The target is a bacterial HicA family toxin from a type II toxin-antitoxin system: MRMPRDISGSELTKLLNKFGYVSIRQTGSHIRLTTQQNGEHSITIPYHNPLRVGTLSAILADVANHLGFTKDELMRKLFEE

The starting design is a helical minibinder of 85 residues: EFSDEEWDRIYDESEEYMEEKIEERFEEYVEKYPEYDREDLYEEMWGLIQNGVVFNEEMLAELGKGEITWEELEARGFAYLDENI

The two are predicted to dock like this:
């Protein structure tokens, strides 16, 4: 599955909520999310529209690794379901 | 500890610093990974550095307090990059 090129940081934040990621801090340009699913894990997402593909890819790889998915599995769960 | 404006400032400064370091080393990585498309390689390096250190708030807090140096941030960033590329 190809990386989406039109996803914003705001949209990604909403999508990650299904895996328990919730905001613990918001600045004018970034949001810090944490989840307790499969252990505690925190990430930062910039409020970019759209996200650079490298930024999105690295965030998704980190999330997938934490949750025990491949990156492709995670992308299907976020963008196809 | 940090206000929203201080967080935004250190995010921006660390991003700018690390982007400069990526540019300084880019040709070295091009030679190390000759099968990578150059634009794809740059984006991969950027994404990994950004996630590994620029978005590592514990590390940025240490940097802002003077507990680690900019050179330490750089070293940790490229270590993360090399482990994940």
């Amino acid at each position: 599955m190809r990386m989406p090129r039109d996803i914003s940081g705001s949209e990604l934040t909403k999508l990650l909520n299904k895996f328990g990621y919730v905001s613990i801090r918001q600045t004018g340009s970034h949001i810090r999310l944490t989840t307790q699913q499969n252990g505690e894990h925190s990430i930062t997402i910039p409020y970019h529209n759209p996200l650079r593909v490298g930024t999105l890819s690295a965030i998704l790889a980190d999330v997938a690794n934490h949750l025990g998915f491949t990156k492709d599995e995670l992308m299907r769960k976020l963008f196809e379901e | 500890e940090f206000s929203d404006e201080e967080w935004d400032r250190i995010y921006d400064e660390s991003e700018e610093y690390m982007e400069e370091k990526i540019e300084e080393r880019f040709e070295e990585y091009v030679e190390k990974y000759p099968e990578y498309d150059r634009e794809d390689l740059y984006e991969e390096m950027w994404g990994l550095i950004q996630n590994g250190v620029v978005f590592n708030e514990e590390m940025l807090a240490e940097l802002g307090k003077g507990e680690i140096t900019w050179e330490e941030l750089e070293a940790r960033g490229f270590a993360y990059l090399d482990e994940n590329i």

The site spans target strands bearing Arg25, His30, Arg32 and Thr44, the loop from Thr27 to Ser29, and Arg52 with the helix after it, which presents Ala58 and Ile59. All structures and effects on binding described here are computed predictions, not laboratory measurements. Each variant is compared with the reference, the best design so far.

What happens with D4E, E43K and E57A? Binder Asp4 grazes the target, Glu43 forms a salt bridge with target Arg52, and Glu57 with target Arg25 and Arg32. The calculation strongly disfavors the variant and cannot place it reliably. Removing acidic partners from these arginines is a likely cause.

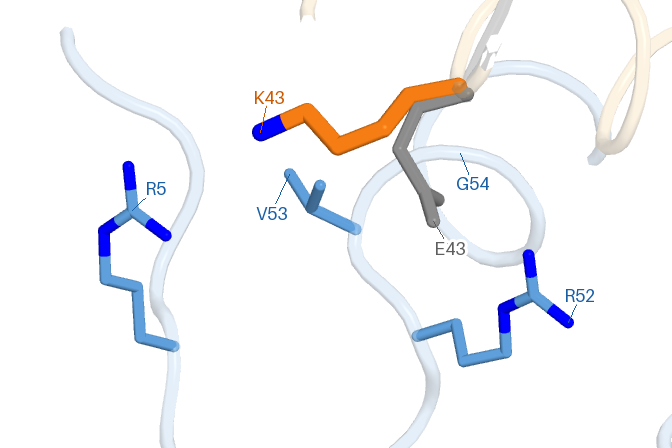
E43K laid onto the reference pose near target Arg52, with the old side chain gray, the new one orange and target residues blue. These views use one predicted model apiece and draw its polar contacts as dashes; the discussion ignores those that don't recur across predictions.

What does D8H do alone? Binder Asp8 hydrogen-bonds to target Thr27, Gly28 and Ser29. The mutation is expected to hurt, and no dependable pose emerges. A bulkier ring probably cannot reproduce the short carboxylate's fit to this loop.

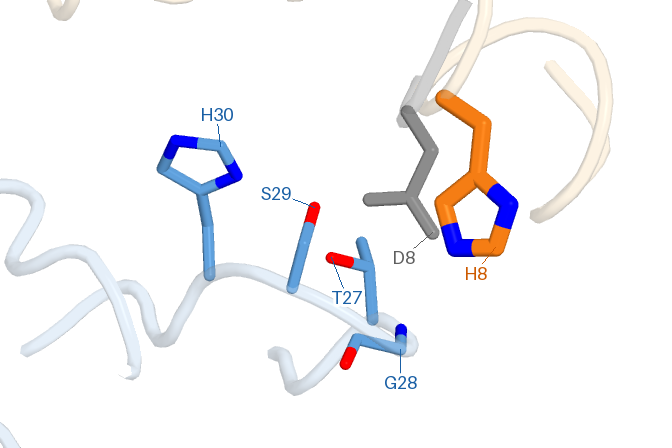
D8H laid onto the reference pose beside target Thr27, Gly28 and Ser29.

How do Y42E, L48F and E57D fare? Binder Tyr42 and Leu48 only brush the target, while Glu57 pairs with target Arg25 and Arg32. The modelled interaction is about the same, and the reference stands. Asp57 keeps the salt bridges, suggesting that charge matters more than length here.

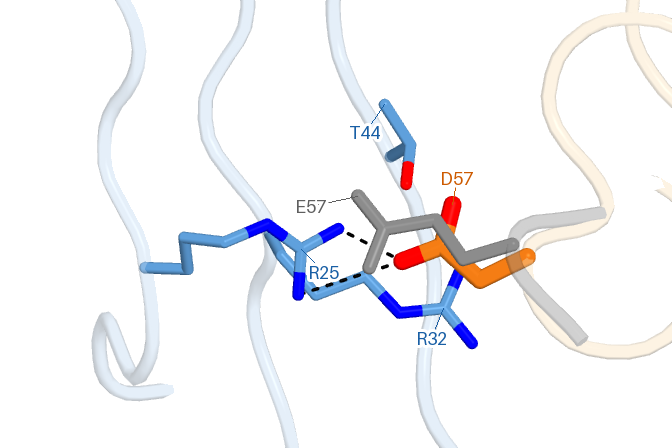
E57D with target Arg25, Arg32 and Thr44.

What about N51V? Binder Asn51 rests on target Ala58 and hydrogen-bonds to Asp62. The calculation favors this mutation, and the variant becomes the reference. Val51 lies against target Ala58, Ile59 and Asp62, while target Thr55 gains contact with binder Phe55 and loses its hydrogen bond to binder Gln50. A compact nonpolar side chain seems to suit this partly hydrophobic helix face.

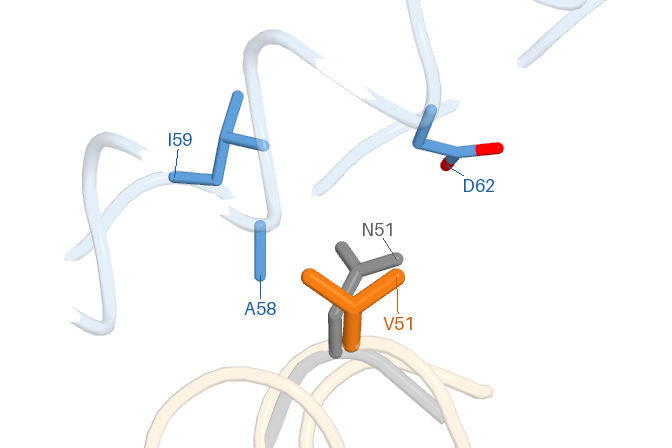
N51V with target Ala58, Ile59 and Asp62.

What follows from Y42R, V51I and F55V? Binder Tyr42 is peripheral, Val51 meets the target helix, and Phe55 covers target His30, Thr44, Pro46 and Thr55. The modelled interaction gets weaker. Ile51 still reaches target Ala58 and Ile59, but Val55 retains only target Thr44, so losing the ring is a plausible cause.

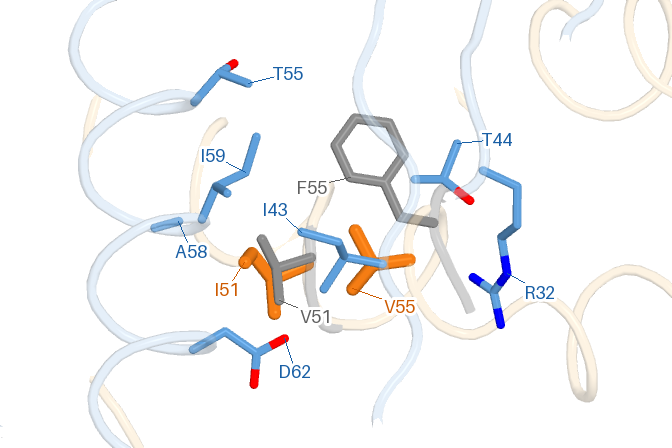
F55V and V51I with target Thr44, Ala58 and Ile59.

How do E43A, V51M and E57W compare? Both binder glutamates pair with target arginines, and Val51 touches target Ala58, Ile59 and Asp62. This combination is disfavored by the calculation. Trp57 lies against target Arg25 and Arg32, and Met51 loses target Ile59. New salt bridges from binder Asp4 and Glu19 apparently do not make up for the losses.

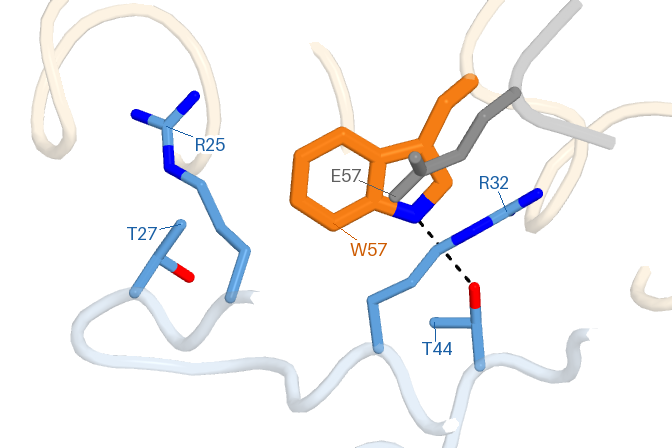
E57W with target Arg25, Arg32 and Thr44.

What if D8T, Y11N and E57K come together? Binder Asp8 holds the target loop, Tyr11 contacts target Arg25, His30 and Thr44, and Glu57 pairs with target Arg25 and Arg32. The set is expected to hurt badly, leaving the pose uncertain. Repulsion between Lys57 and the arginines may compound the loss of the first helix's contacts.

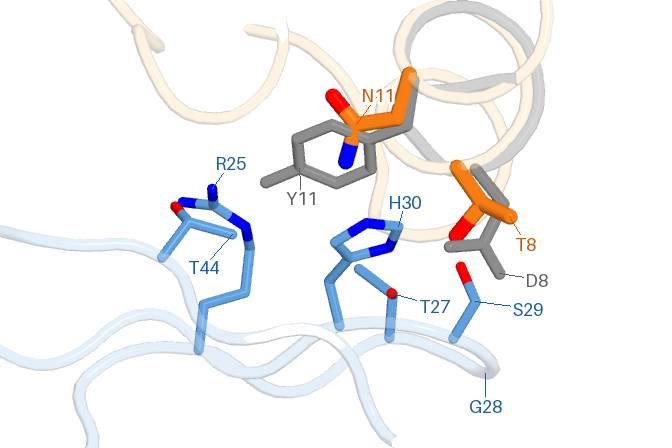
D8T and Y11N laid onto the reference pose near target Arg25, Ser29 and His30.

What comes of W7F, P34G and F55Y? Binder Trp7 leans on target Arg25, Pro34 has no stable target contact, and Phe55 covers the target strands. The calculation disfavors the variant. Phe7 loses target Arg25, while Tyr55 keeps its strand contacts but loses target Thr55. Reduced packing could be responsible, as could a more flexible binder loop.

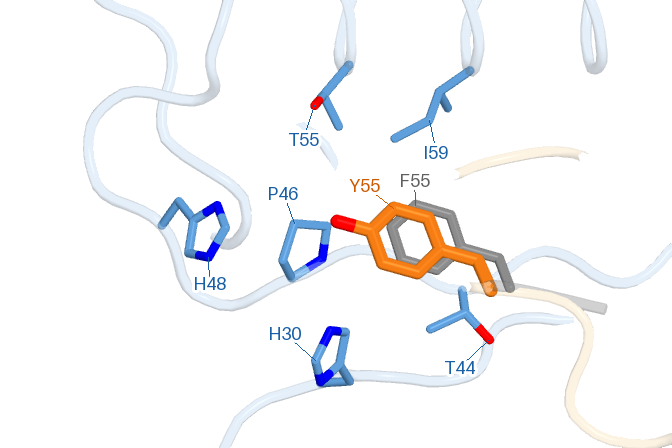
F55Y with target His30, Thr44 and Pro46.

Where do Y11M, V54I and G64A lead? Binder Tyr11 touches target Arg25, His30 and Thr44, whereas Val54 and Gly64 have no lasting target contact. The modelled interaction gets stronger, and all three mutations enter the reference. Met11 keeps only target His30, though binder Gln50 regains its hydrogen bond to target Thr55. The contacts do not clearly explain the gain.

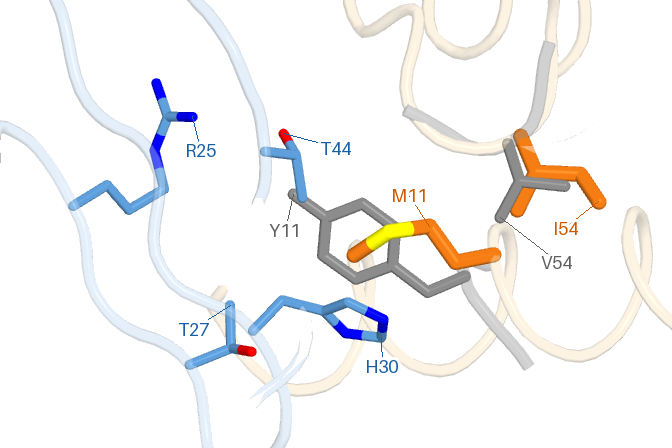
Y11M and V54I with target Arg25, His30 and Thr44.

What is the effect of M11K, V51Y and F55Y? Binder Met11 and Phe55 both touch target His30, and Val51 sits on the target helix. The calculation strongly disfavors this set and finds no reliable pose. Tyr51 may be too large, and Lys11 brings positive charge toward a basic patch.

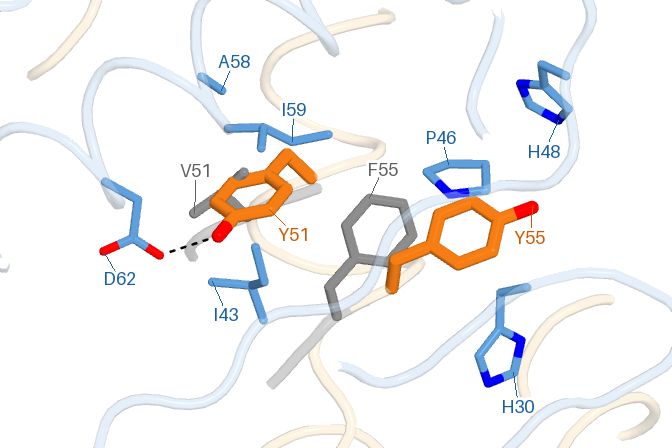
F55Y and V51Y with target His30, Pro46, Ala58 and Ile59.

And M11L, V51G and F55Y, which replace the same binder residues facing target His30 and the helix? The modelled interaction becomes much weaker. The binder shifts, Gly51 only skims the helix, and binder Asp8 loses hydrogen bonds to target Thr27 and Gly28. Removing valine's side chain may help unseat the interface.

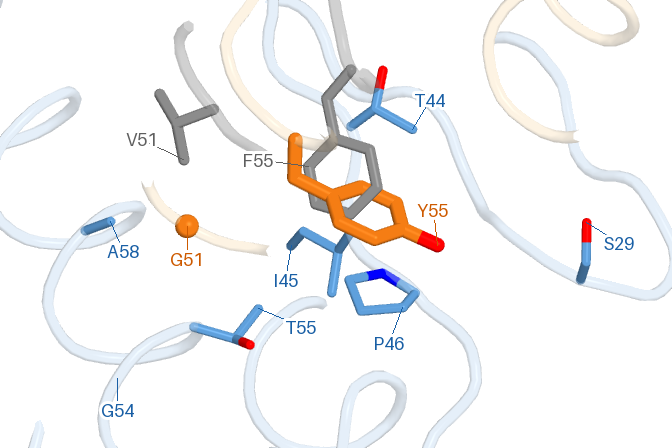
F55Y and V51G with target Thr44, Pro46 and Ala58.

How does a variant with D8L, G47N and F55Y do? Binder Asp8 bonds to the target loop, Gly47 lies close to the target helix, and Phe55 covers the strands. These mutations are expected to hurt greatly, with no trustworthy placement. Leucine's side chain cannot hydrogen-bond, and Asn47 may crowd the helix.

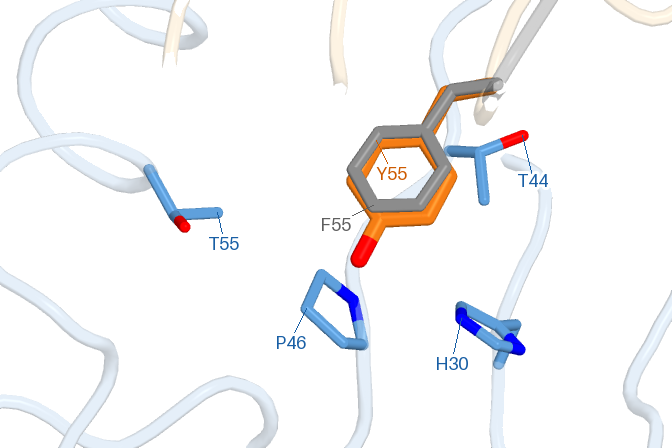
F55Y laid onto the reference pose near target His30, Thr44 and Pro46.

What do M11Y, I22A and N56D bring? Binder Met11 touches target His30, while Ile22 and Asn56 make no consistent target contact. The calculation strongly favors the variant, which becomes the reference. The restored Tyr11 hydrogen-bonds to target Arg25 and lies on His30 and Thr44. Binder Asp12 and Glu15 gain hydrogen bonds to target Ser29 and His30, respectively. Since an earlier variant improved while losing this tyrosine, Ala22 or Asp56 may contribute indirectly, perhaps through helix seating or overall charge.

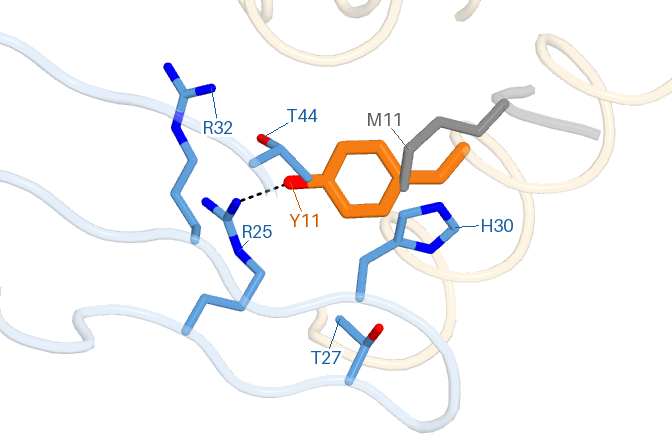
M11Y with target Arg25, His30 and Thr44.

What changes with D4F, D8E and F55M? Binder Asp4 grazes the target, Asp8 bonds to its loop, and Phe55 now rests on target Ile43, Thr44, Ile59 and Asp62. The modelled interaction weakens sharply. Glu8 loses target Thr27, Met55 loses target Ile43 and Asp62, and binder Trp7 and Tyr11 lose contacts with target Arg25. Side-chain shape probably matters even when charge or hydrophobicity is kept.

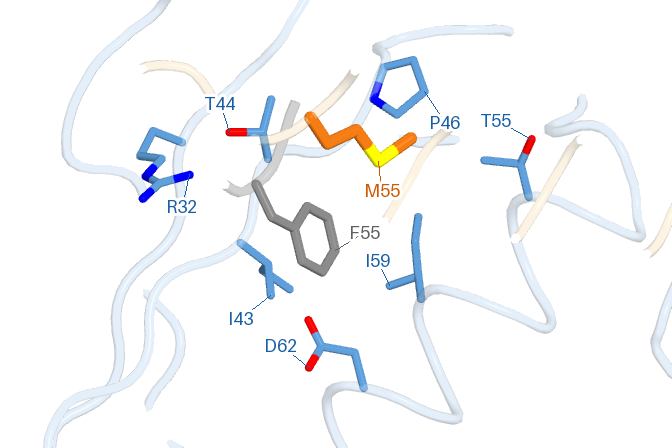
F55M with target Ile43, Thr44, Pro46 and Ile59.

How about L48K, Q50M and I54L? Binder Leu48 brushes target Ala58, Gln50 hydrogen-bonds to target Thr55, and Ile54 now lies against target Thr44 and Pro46. The variant is heavily disfavored by the calculation. Met50 trades the hydrogen bond for nonpolar contact, and Leu54 loses target Pro46. Either could be costly, as could the added positive charge.

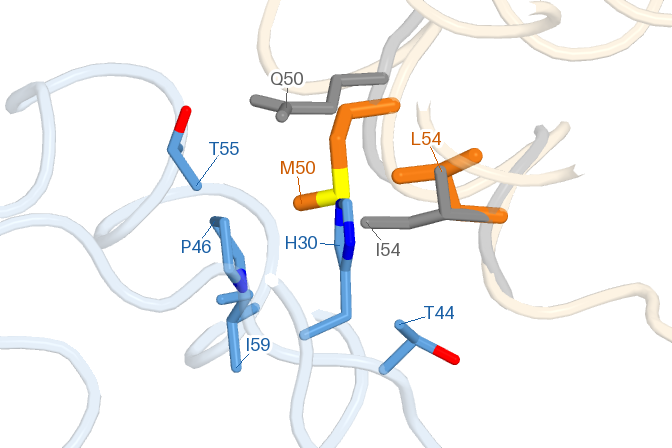
I54L and Q50M with target Thr44, Pro46 and Thr55.

What results from W7E, I54E and F55H? Binder Trp7 leans on target Arg25, while Ile54 and Phe55 cover the surface around target Thr44. The mutations are expected to hurt severely. Glu7 forms a salt bridge with target Arg25, but Glu54 loses target Pro46, and His55 keeps only a backbone hydrogen bond. The added charge pairing seemingly cannot replace hydrophobic packing.

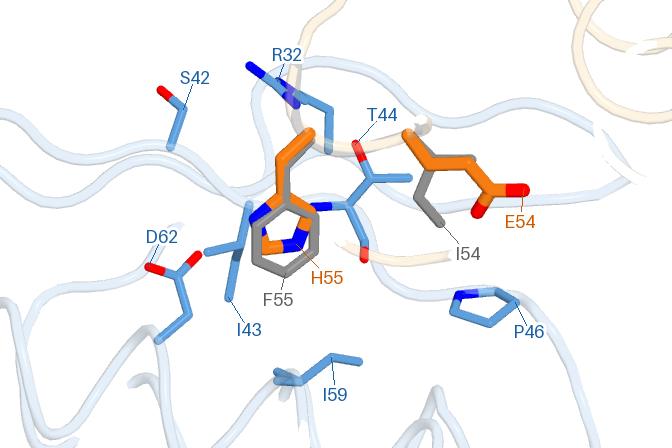
F55H and I54E with target Arg32, Thr44, Pro46 and Ile59.

Which design comes out best overall? It carries I22A, N51V, V54I, N56D and G64A, and the calculation strongly favors it over the start: EFSDEEWDRIYDESEEYMEEKAEERFEEYVEKYPEYDREDLYEEMWGLIQVGVIFDEEMLAELAKGEITWEELEARGFAYLDENI

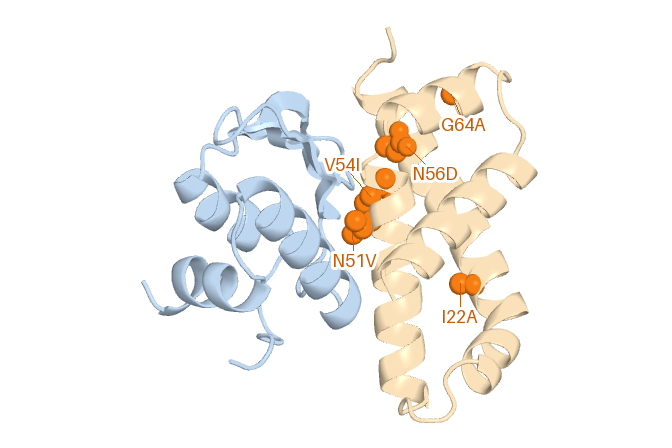
The whole final complex, with the target pale blue, the binder pale orange and side chains that differ from the start as orange spheres.

What does this target want from a binder? The predictions favor a nonpolar center ringed by acidic and hydrogen-bonding groups. In the center, binder Val51 sits on target Ala58 and Ile59, with Ile54 and Phe55 over target Thr44 and its neighbors. Around it, they favor binder Asp8 at the target loop, Trp7 and Tyr11 beside target Arg25, Gln50 at target Thr55, Glu43 at target Arg52, and either acid at position 57 for target Arg25 and Arg32. Methionine also appears tolerated at binder position 11.

The predictions disfavor variants that replace binder Asp8 or Phe55, remove the acids at 43 and 57, or put glycine or a larger side chain in place of Val51. Only D8H and N51V are tried alone, so the other preferences are inferred from combined mutations.